# Mutations in a nanobody designed against 60S ribosomal protein L27

The target is eukaryotic 60S ribosomal protein L27: MGKFMKPGKVVLVLAGRYSGRKAVIVKNIDDGTSDRPYSHALVAGIDCYPRKVTAAMGKKKIAKRSKIKSFVKVYNYNHLMPTRYSVDIPLDKTVVNKDVFRDPALKRKARREAKVKFEERYKTGKNKWFFQKLRF

The starting nanobody, numbered sequentially rather than by an antibody scheme: QVQLQESGGGLVQPGGSLRLSCAASGSLASIDILGWYRQDPGKGRELVALINSEGITGYAGSVKGRFTISRDNAKNTVYLEMSSLKPEDTAVYYCNAIYFPSRTGGEEFWGQGTQVTVSS

Structure prediction before any mutation:
């Protein structure tokens, strides 16, 4: 299981508020910790996916539709389904880490870091499947 | 193109067992995620179980321990073994397949559904 949960791996969330969402592994913790004595991972994922855009739309509409809402959360491995895909989206791990959950301001900064990096990658046209909403 | 057809639904008493099958018209070997979903009338589809190309499985909490997903690539078939069935498991069950081409985005294929009714 640990080989499928390495940083950069794309996973599907199976439970909770974000069930059906895609996320990327930021940090895997295969052997658990004292406060979480089970395999778990920090993920950054997409809560609200960007909407389809067309060439007929104006610049302001395209920009509005290209916005992404992100999340950061820790999951038990049992709540994640790994895919064969990885993404090379450079999240700043000094901003996106497990310590952010102790402080709402740090959590907001972590979500913003993920949002910015996801939107930047989306604009390149790379990793299209990661940004595509699935029908769970 | 992959076409999916579910079968094996029916009426069963509480505590009973049922096996759903999902036959594919194309090869399942290239499919990244296979799964079962269910839907009550007037509600959205609910995840039941998933299996990836490596055989890793995942389950909704409401069915964990009672349902088992499996695949047989030689028969191009996905199964859902359901046991200890409850009236709350009554739904139309749908087979789903997801293929992840990295350049073009993903493709999803859905079956037509099979009715499972758990009633005394």
């Amino acid at each position: 299981m640990g080989k499928f949960m390495k940083p950069g791996k794309v996973v599907l969330v199976l439970a909770g508020r974000y069930s059906g969402r895609k996320a990327v592994i930021v940090k895997n913790i295969d052997d658990g910790t004292s406060d979480r004595p089970y395999s778990h991972a920090l993920v950054a994922g997409i809560d609200c996916y960007p909407r389809k855009v067309t060439a007929a739309m104006g610049k302001k509409k395209i920009a509005k539709r290209s916005k992404i809402k992100s999340f950061v959360k820790v999951y038990n491995y049992n709540h994640l389904m790994p895919t064969r895909y990885s993404v090379d989206i450079p999240l700043d791990k000094t901003v996106v880490n497990k310590d952010v959950f102790r402080d709402p301001a740090l959590k907001r900064k972590a979500r913003r870091e993920a949002k910015v990096k996801f939107e930047e990658r989306y604009k390149t046209g790379k990793n299209k499947w990661f940004f595509q909403k699935l029908r769970f | 193109q992959v076409q999916l057809q579910e079968s094996g639904g029916g009426l069963v008493q509480p505590g009973g067992s049922l096996r759903l099958s999902c036959a594919a018209s194309g090869s399942l070997a290239s499919i990244d995620i296979l799964g079962w979903y269910r839907q009550d009338p007037g509600k959205g589809r609910e995840l039941v179980a998933l299996i990836n190309s490596e055989g890793i499985t995942g389950y909704a909490g409401s069915v964990k321990g009672r349902f088992t997903i499996s695949r047989d690539n030689a028969k191009n078939t996905v199964y859902l073994e359901m046991s200890s069935l409850k009236p709350e498991d009554t739904a139309v069950y749908y087979c789903n397949a997801i293929y992840f081409p990295s350049r073009t985005g993903g493709e999803e294929f859905w079956g037509q559904g099979t009715q499972v009714t758990v009633s005394s």

All structures and binding outcomes here come from computation, and none has been measured.

(1) The mutation N52R changes a CDR2 asparagine that rests against target M81 and hydrogen-bonds to the backbone of P82. The mutant is predicted to bind more tightly, and N52R is carried forward. Arginine keeps both interactions, so its own contacts do not explain the gain. Elsewhere, binder L47 and W110 reach target G20 and L134, respectively, while some other contacts lapse, which suggests a small shift across the interface.

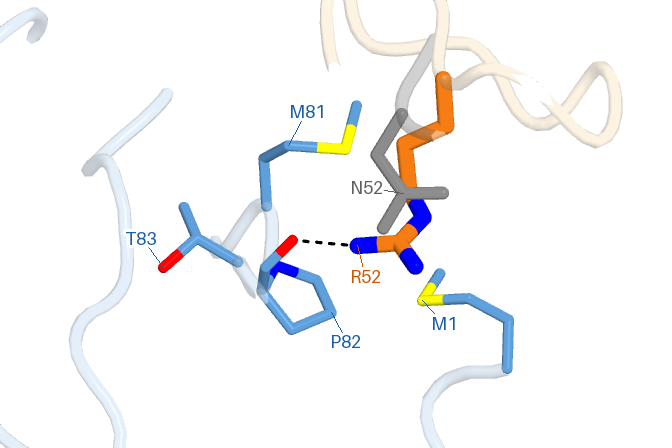
N52R beside target M1, M81, P82 and T83, with the old side chain gray, the new one orange and target residues blue. Throughout, dashed lines are the polar contacts of just the one model drawn; the description keeps to bonds found in a majority of the models.

(2) R52V replaces that arginine, and T104W changes a CDR3 threonine whose backbone hydrogen-bonds to target Y85. Predicted affinity falls sharply. No reliable bound structure emerges. Valine cannot form a side-chain hydrogen bond to target P82, and tryptophan may crowd the loop, so either could be responsible.

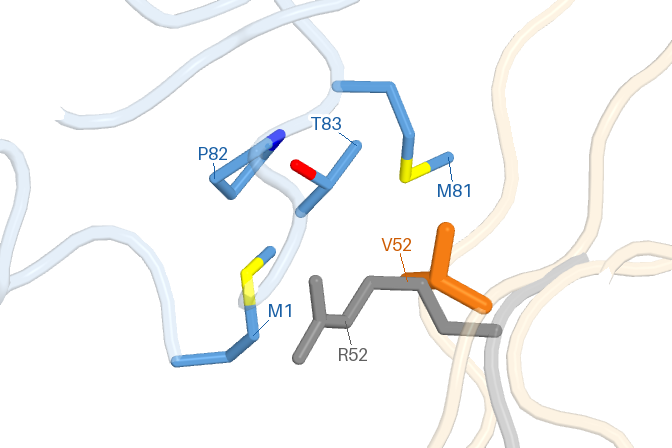
R52V laid onto the earlier design's pose, with target M1, M81, P82 and T83.

(3) E54F places an aromatic ring in CDR2, where the glutamate has no lasting contact with the target. The calculation strongly disfavors it. The nanobody no longer has a well-defined position on the target. Contacts give no explanation, although a hydrophobic ring may be ill suited to a loop position that probably faces solvent.

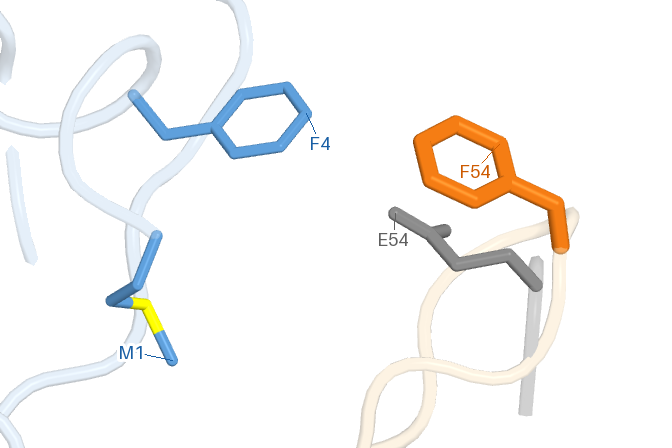
E54F with target M1 and F4.

(4) R52Y exchanges the arginine at target M81 and P82 for tyrosine, while Y59F removes the hydroxyl from a CDR2 residue that grazes target L14. This mutant is predicted to bind far worse. Its placement is uncertain. A rigid ring may be unable to reach the target P82 backbone as arginine does, but Y59F may also contribute.

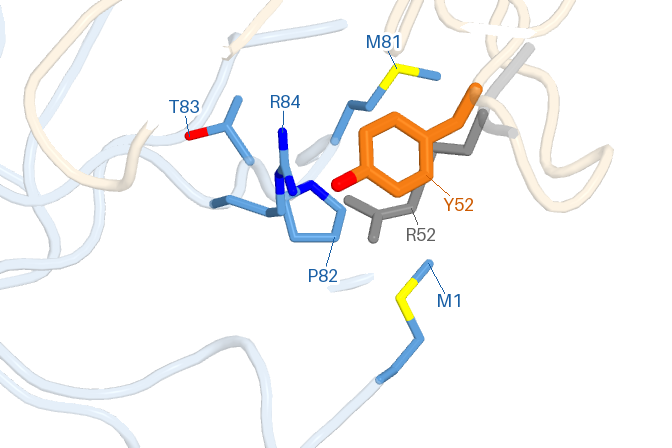
R52Y with target M1, M81, P82, T83 and R84.

(5) R52V is now paired with T104N, changing the residues that hydrogen-bond to target P82 and Y85. The pair is predicted to be very damaging. Binder V52 still touches target M81 but loses the bond to P82. Binder N104 bonds to the backbone of target N127 and K128, and binder R103 loses its backbone bond to target S86. Both loops thus give up hydrogen bonds, which plausibly accounts for the result.

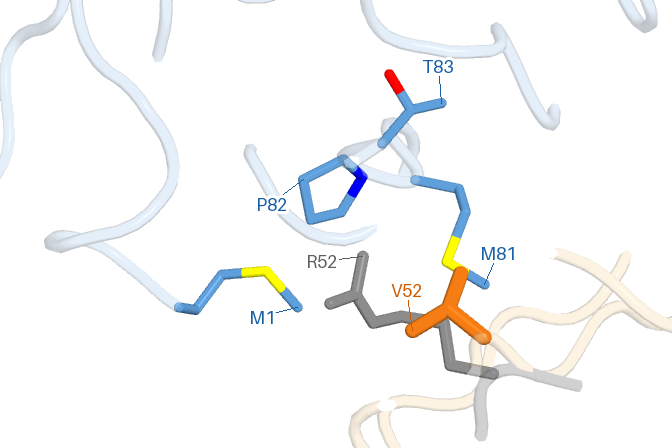
R52V with target M1, M81, P82 and T83.

(6) S102Y and E107W enlarge two CDR3 residues that lightly touch target R84 and W129, respectively. The mutant is predicted to bind much more weakly than the best design so far. The complex cannot be modelled with confidence. Two bulky rings may disturb the shape of the loop, though their effects cannot be separated.

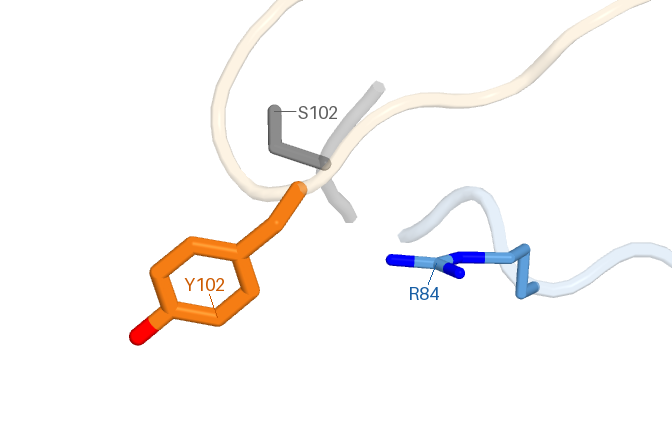
S102Y laid onto the earlier design's pose, with target R84.

(7) D32S in CDR1 and P101E in CDR3 alter two residues in marginal contact with target R84. Predicted affinity falls steeply. There is no dependable structure from which to read new contacts. Removing an acid near the target arginine could be costly, as could losing the proline that restrains CDR3.

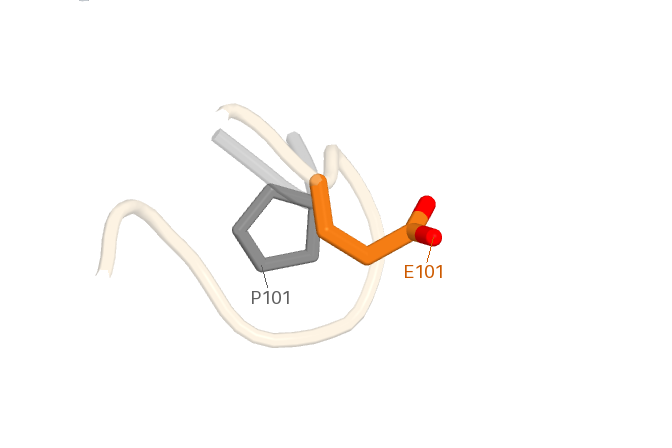
The binder mutation P101E in close-up.

(8) R103T changes a CDR3 residue joined to target S86 by a backbone-to-backbone hydrogen bond, and E108D shortens a glutamate that lies against target L134. The calculation favors this mutant, and both mutations are kept. Threonine preserves the S86 bond, which needs no particular side chain. Binder D108 now hydrogen-bonds to target W129, and framework R45 of the binder takes up contact with target L134, including a bond to its backbone. The shorter acid may be better placed to meet the tryptophan, but neither mutation is tested alone.

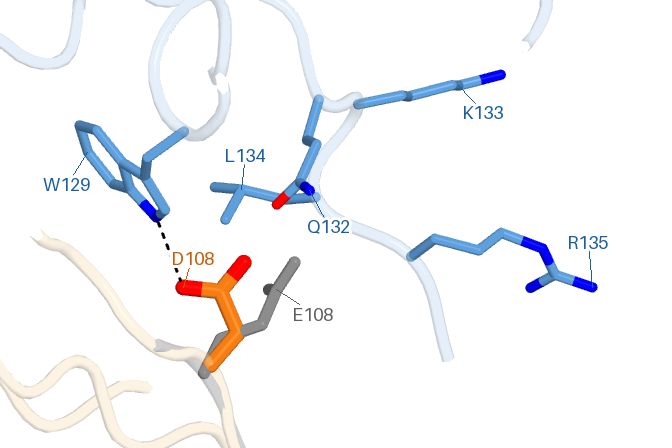
E108D with target W129, Q132, K133, L134 and R135.

(9) L50P replaces a CDR2 leucine seated on target L12, L14 and M81, and R52K replaces the arginine, which now contacts target F4 as well as M81 and P82. The mutant is predicted to bind worse. Proline loses L12, and lysine loses F4 while keeping the P82 bond. CDR1 gains contacts with target T83 and R84, but CDR3 loses backbone bonds to R84 and S86. Reduced hydrophobic contact and a loosened CDR3 probably outweigh the gains.

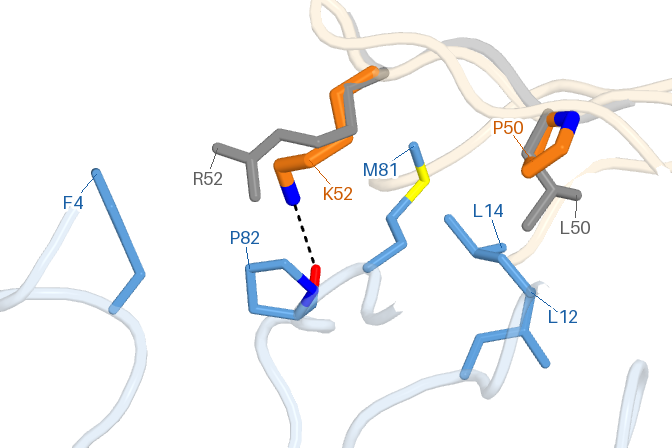
R52K and L50P with target F4, L12, L14, M81 and P82.

(10) I56L in CDR2 and G105E in CDR3 change residues that only brush target M81 and Y85, respectively. Predicted affinity rises, making this the best design so far. Leucine settles against target M1, M81 and P82, whereas the glutamate stays at the margin of Y85. The different branching of leucine appears to suit this nonpolar patch, although a contribution from G105E cannot be excluded.

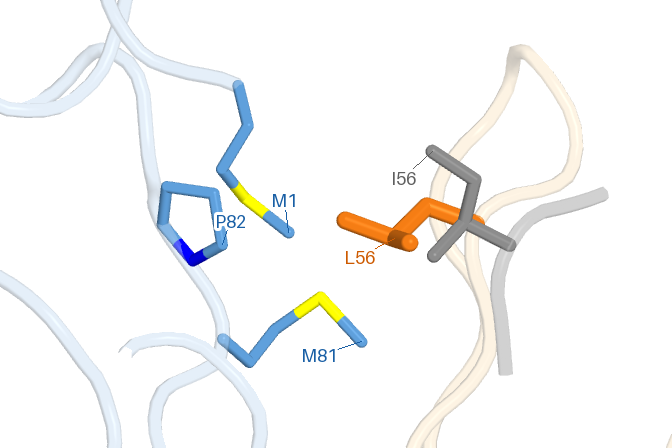
I56L with target M1, M81 and P82.

(11) L34M in CDR1 and G55L in CDR2 affect positions with no persistent target contact. Together they are predicted to be damaging. Neither new side chain engages the target, yet binder R52 loses its packing against target M81 and P82, and binder F100 loses its backbone bond to target R84. The effect is presumably indirect, through loop shape.

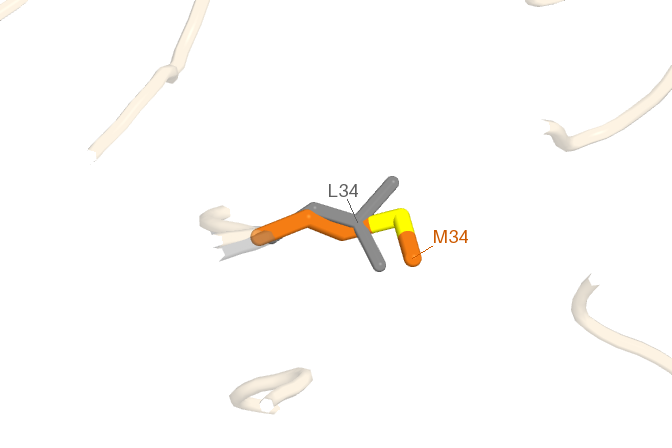
The binder mutation L34M in close-up.

(12) G58F adds a large ring at a CDR2 glycine that skims target L14 and M81. The mutant is predicted to bind far more weakly. The ring does reach L14, but binder L50 loses target L12 and L14, and binder L47 loses target G20. Phenylalanine seems to displace its neighbors from a surface they already cover.

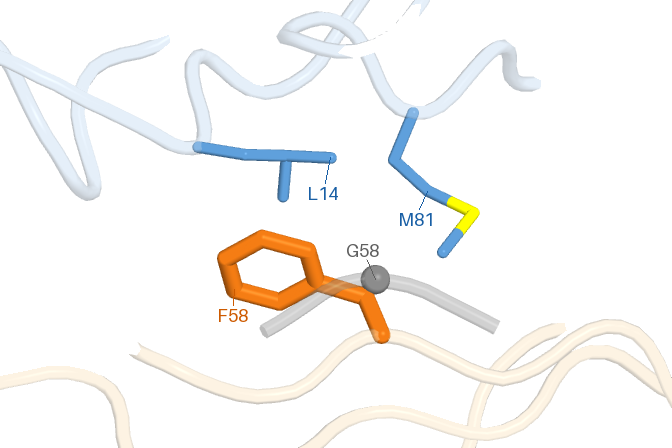
G58F with target L14 and M81.

(13) L28V in CDR1 and E54D in CDR2 shorten two side chains that do not consistently touch the target. Predicted affinity is about the same, and neither is adopted. Both residues remain out of contact. Binder I33 gains target M81 while binder R52 loses packing against M81 and P82, changes that may offset each other.

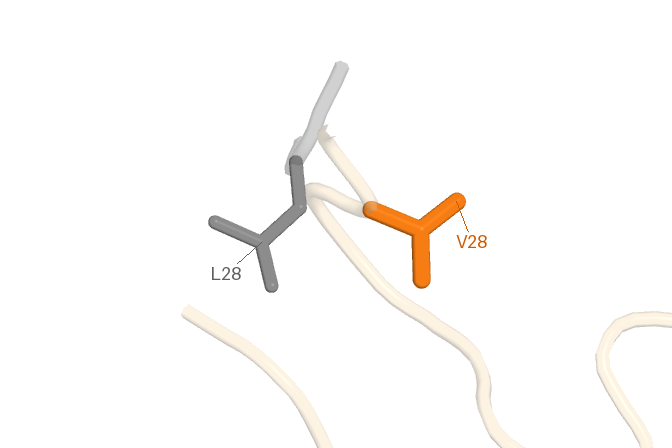
The binder mutation L28V in close-up.

(14) L34M is tested alone, at a leucine outside the interface. It is predicted to be tolerated, with no clear benefit, and is not retained. The contacts are unchanged. This points to G55L as the likely cause of the loss in mutant 11, perhaps because CDR2 needs a backbone conformation that glycine adopts most easily.

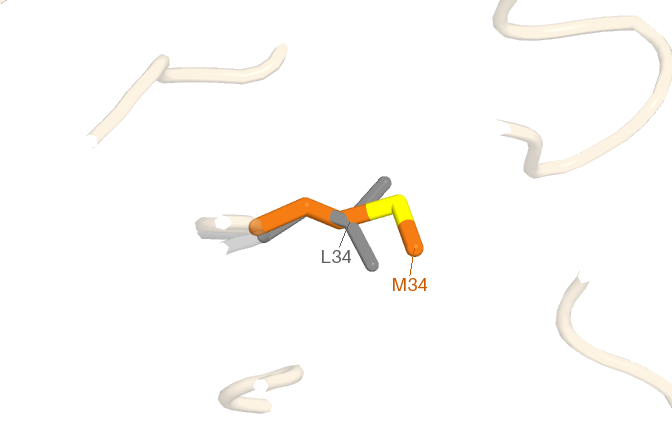
The binder mutation L34M in close-up.

(15) S30R changes a CDR1 serine with no stable target contact, and T57A trims a CDR2 threonine at the edge of target M81. The calculation shows no real preference, so the best design so far stands. Arginine finds no partner and alanine keeps the faint M81 contact, suggesting that both positions are peripheral.

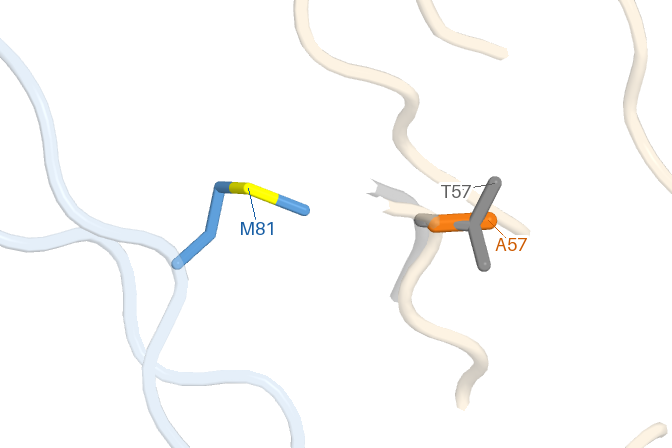
T57A with target M81.

(16) T57A alone removes the hydroxyl and methyl groups of the threonine bordering target M81. The mutant is predicted to bind about equally well and is set aside. The light contact persists. The result of mutant 15 is therefore unlikely to conceal two opposing effects.

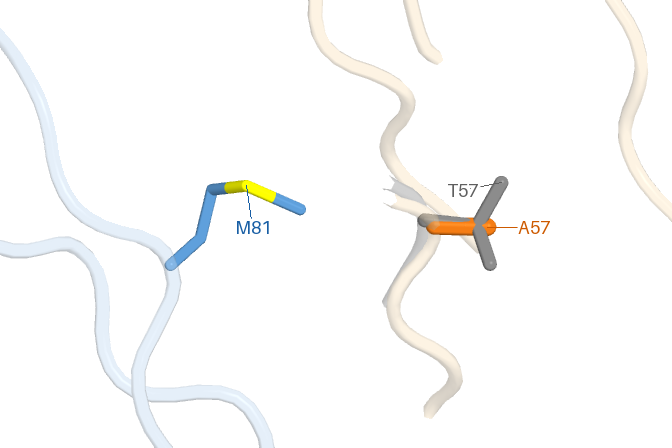
T57A with target M81.

(17) F100W enlarges a CDR3 phenylalanine that sits among target T83, R84, Y85 and W129 and bonds to R84 through its backbone. This mutation is heavily disfavored by the calculation. Tryptophan retains only the packing against R84. Binder D32 gains contacts with that arginine, but binder R52 also comes near it, bringing like charges together. The site probably fits a phenyl ring too closely to accept an indole.

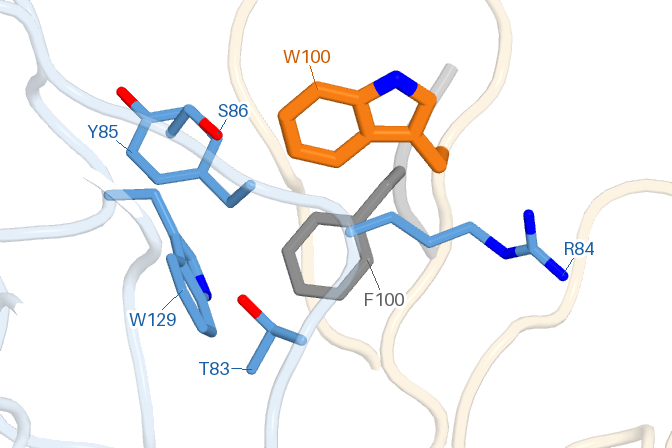
F100W with target T83, R84, Y85, S86 and W129.

(18) E54D alone shortens the CDR2 glutamate that lacks a regular target partner. Predicted affinity hardly moves, and the mutation is not kept. Aspartate also stays out of contact. Binder I33 gains target M81, while binder R52 and L56 lose some packing. Set beside E54F, this suggests that polarity or charge matters more at this position than exact length.

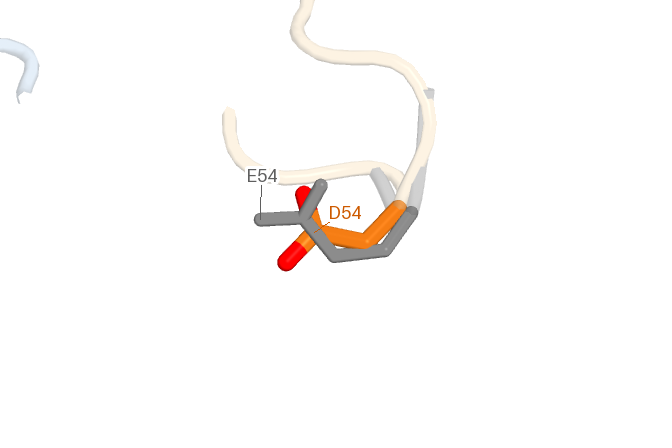
The binder mutation E54D in close-up.

The best design overall is mutant 10, which carries N52R, I56L, R103T, G105E and E108D. It is predicted to bind far better than the starting nanobody, and its interface is modelled with confidence.

Its sequence is: QVQLQESGGGLVQPGGSLRLSCAASGSLASIDILGWYRQDPGKGRELVALIRSEGLTGYAGSVKGRFTISRDNAKNTVYLEMSSLKPEDTAVYYCNAIYFPSTTEGEDFWGQGTQVTVSS

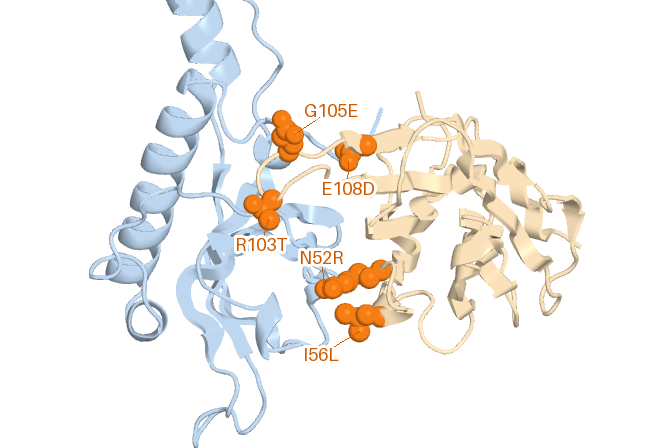
The final complex, with the target pale blue, the binder pale orange and side chains that differ from the start as orange spheres.

The predictions favor a binder that covers the nonpolar surface around target M81 with aliphatic side chains of moderate size. Binder L47 lies on target L14 and G20, L50 on target L12, L14 and M81, and L56 on target M1, M81 and P82. Binder position 52 appears to need a hydrogen-bond donor for the P82 backbone. Arginine, which also reaches target F4, fares best, although valine, tyrosine and lysine are tested only alongside other mutations.

Along target residues 83 to 86, the predictions favor phenylalanine at binder position 100, backbone hydrogen bonds from positions 100 and 103, and an acid at position 32 to pair with target R84. Near the target's C-terminus, the favored design meets W129 with binder I98, F100 and the short acid D108, and covers target L134 and F136 with the framework residues R45, Y94 and W110.

The calculations argue against adding aromatic bulk at binder positions 54, 58 and 100, and probably against replacing G55. Paired mutations that put proline at position 50, rings at 102 and 107, or remove D32 and P101 are also disfavored. The substitutions tried at positions 28, 30, 34 and 57 are predicted to make little difference.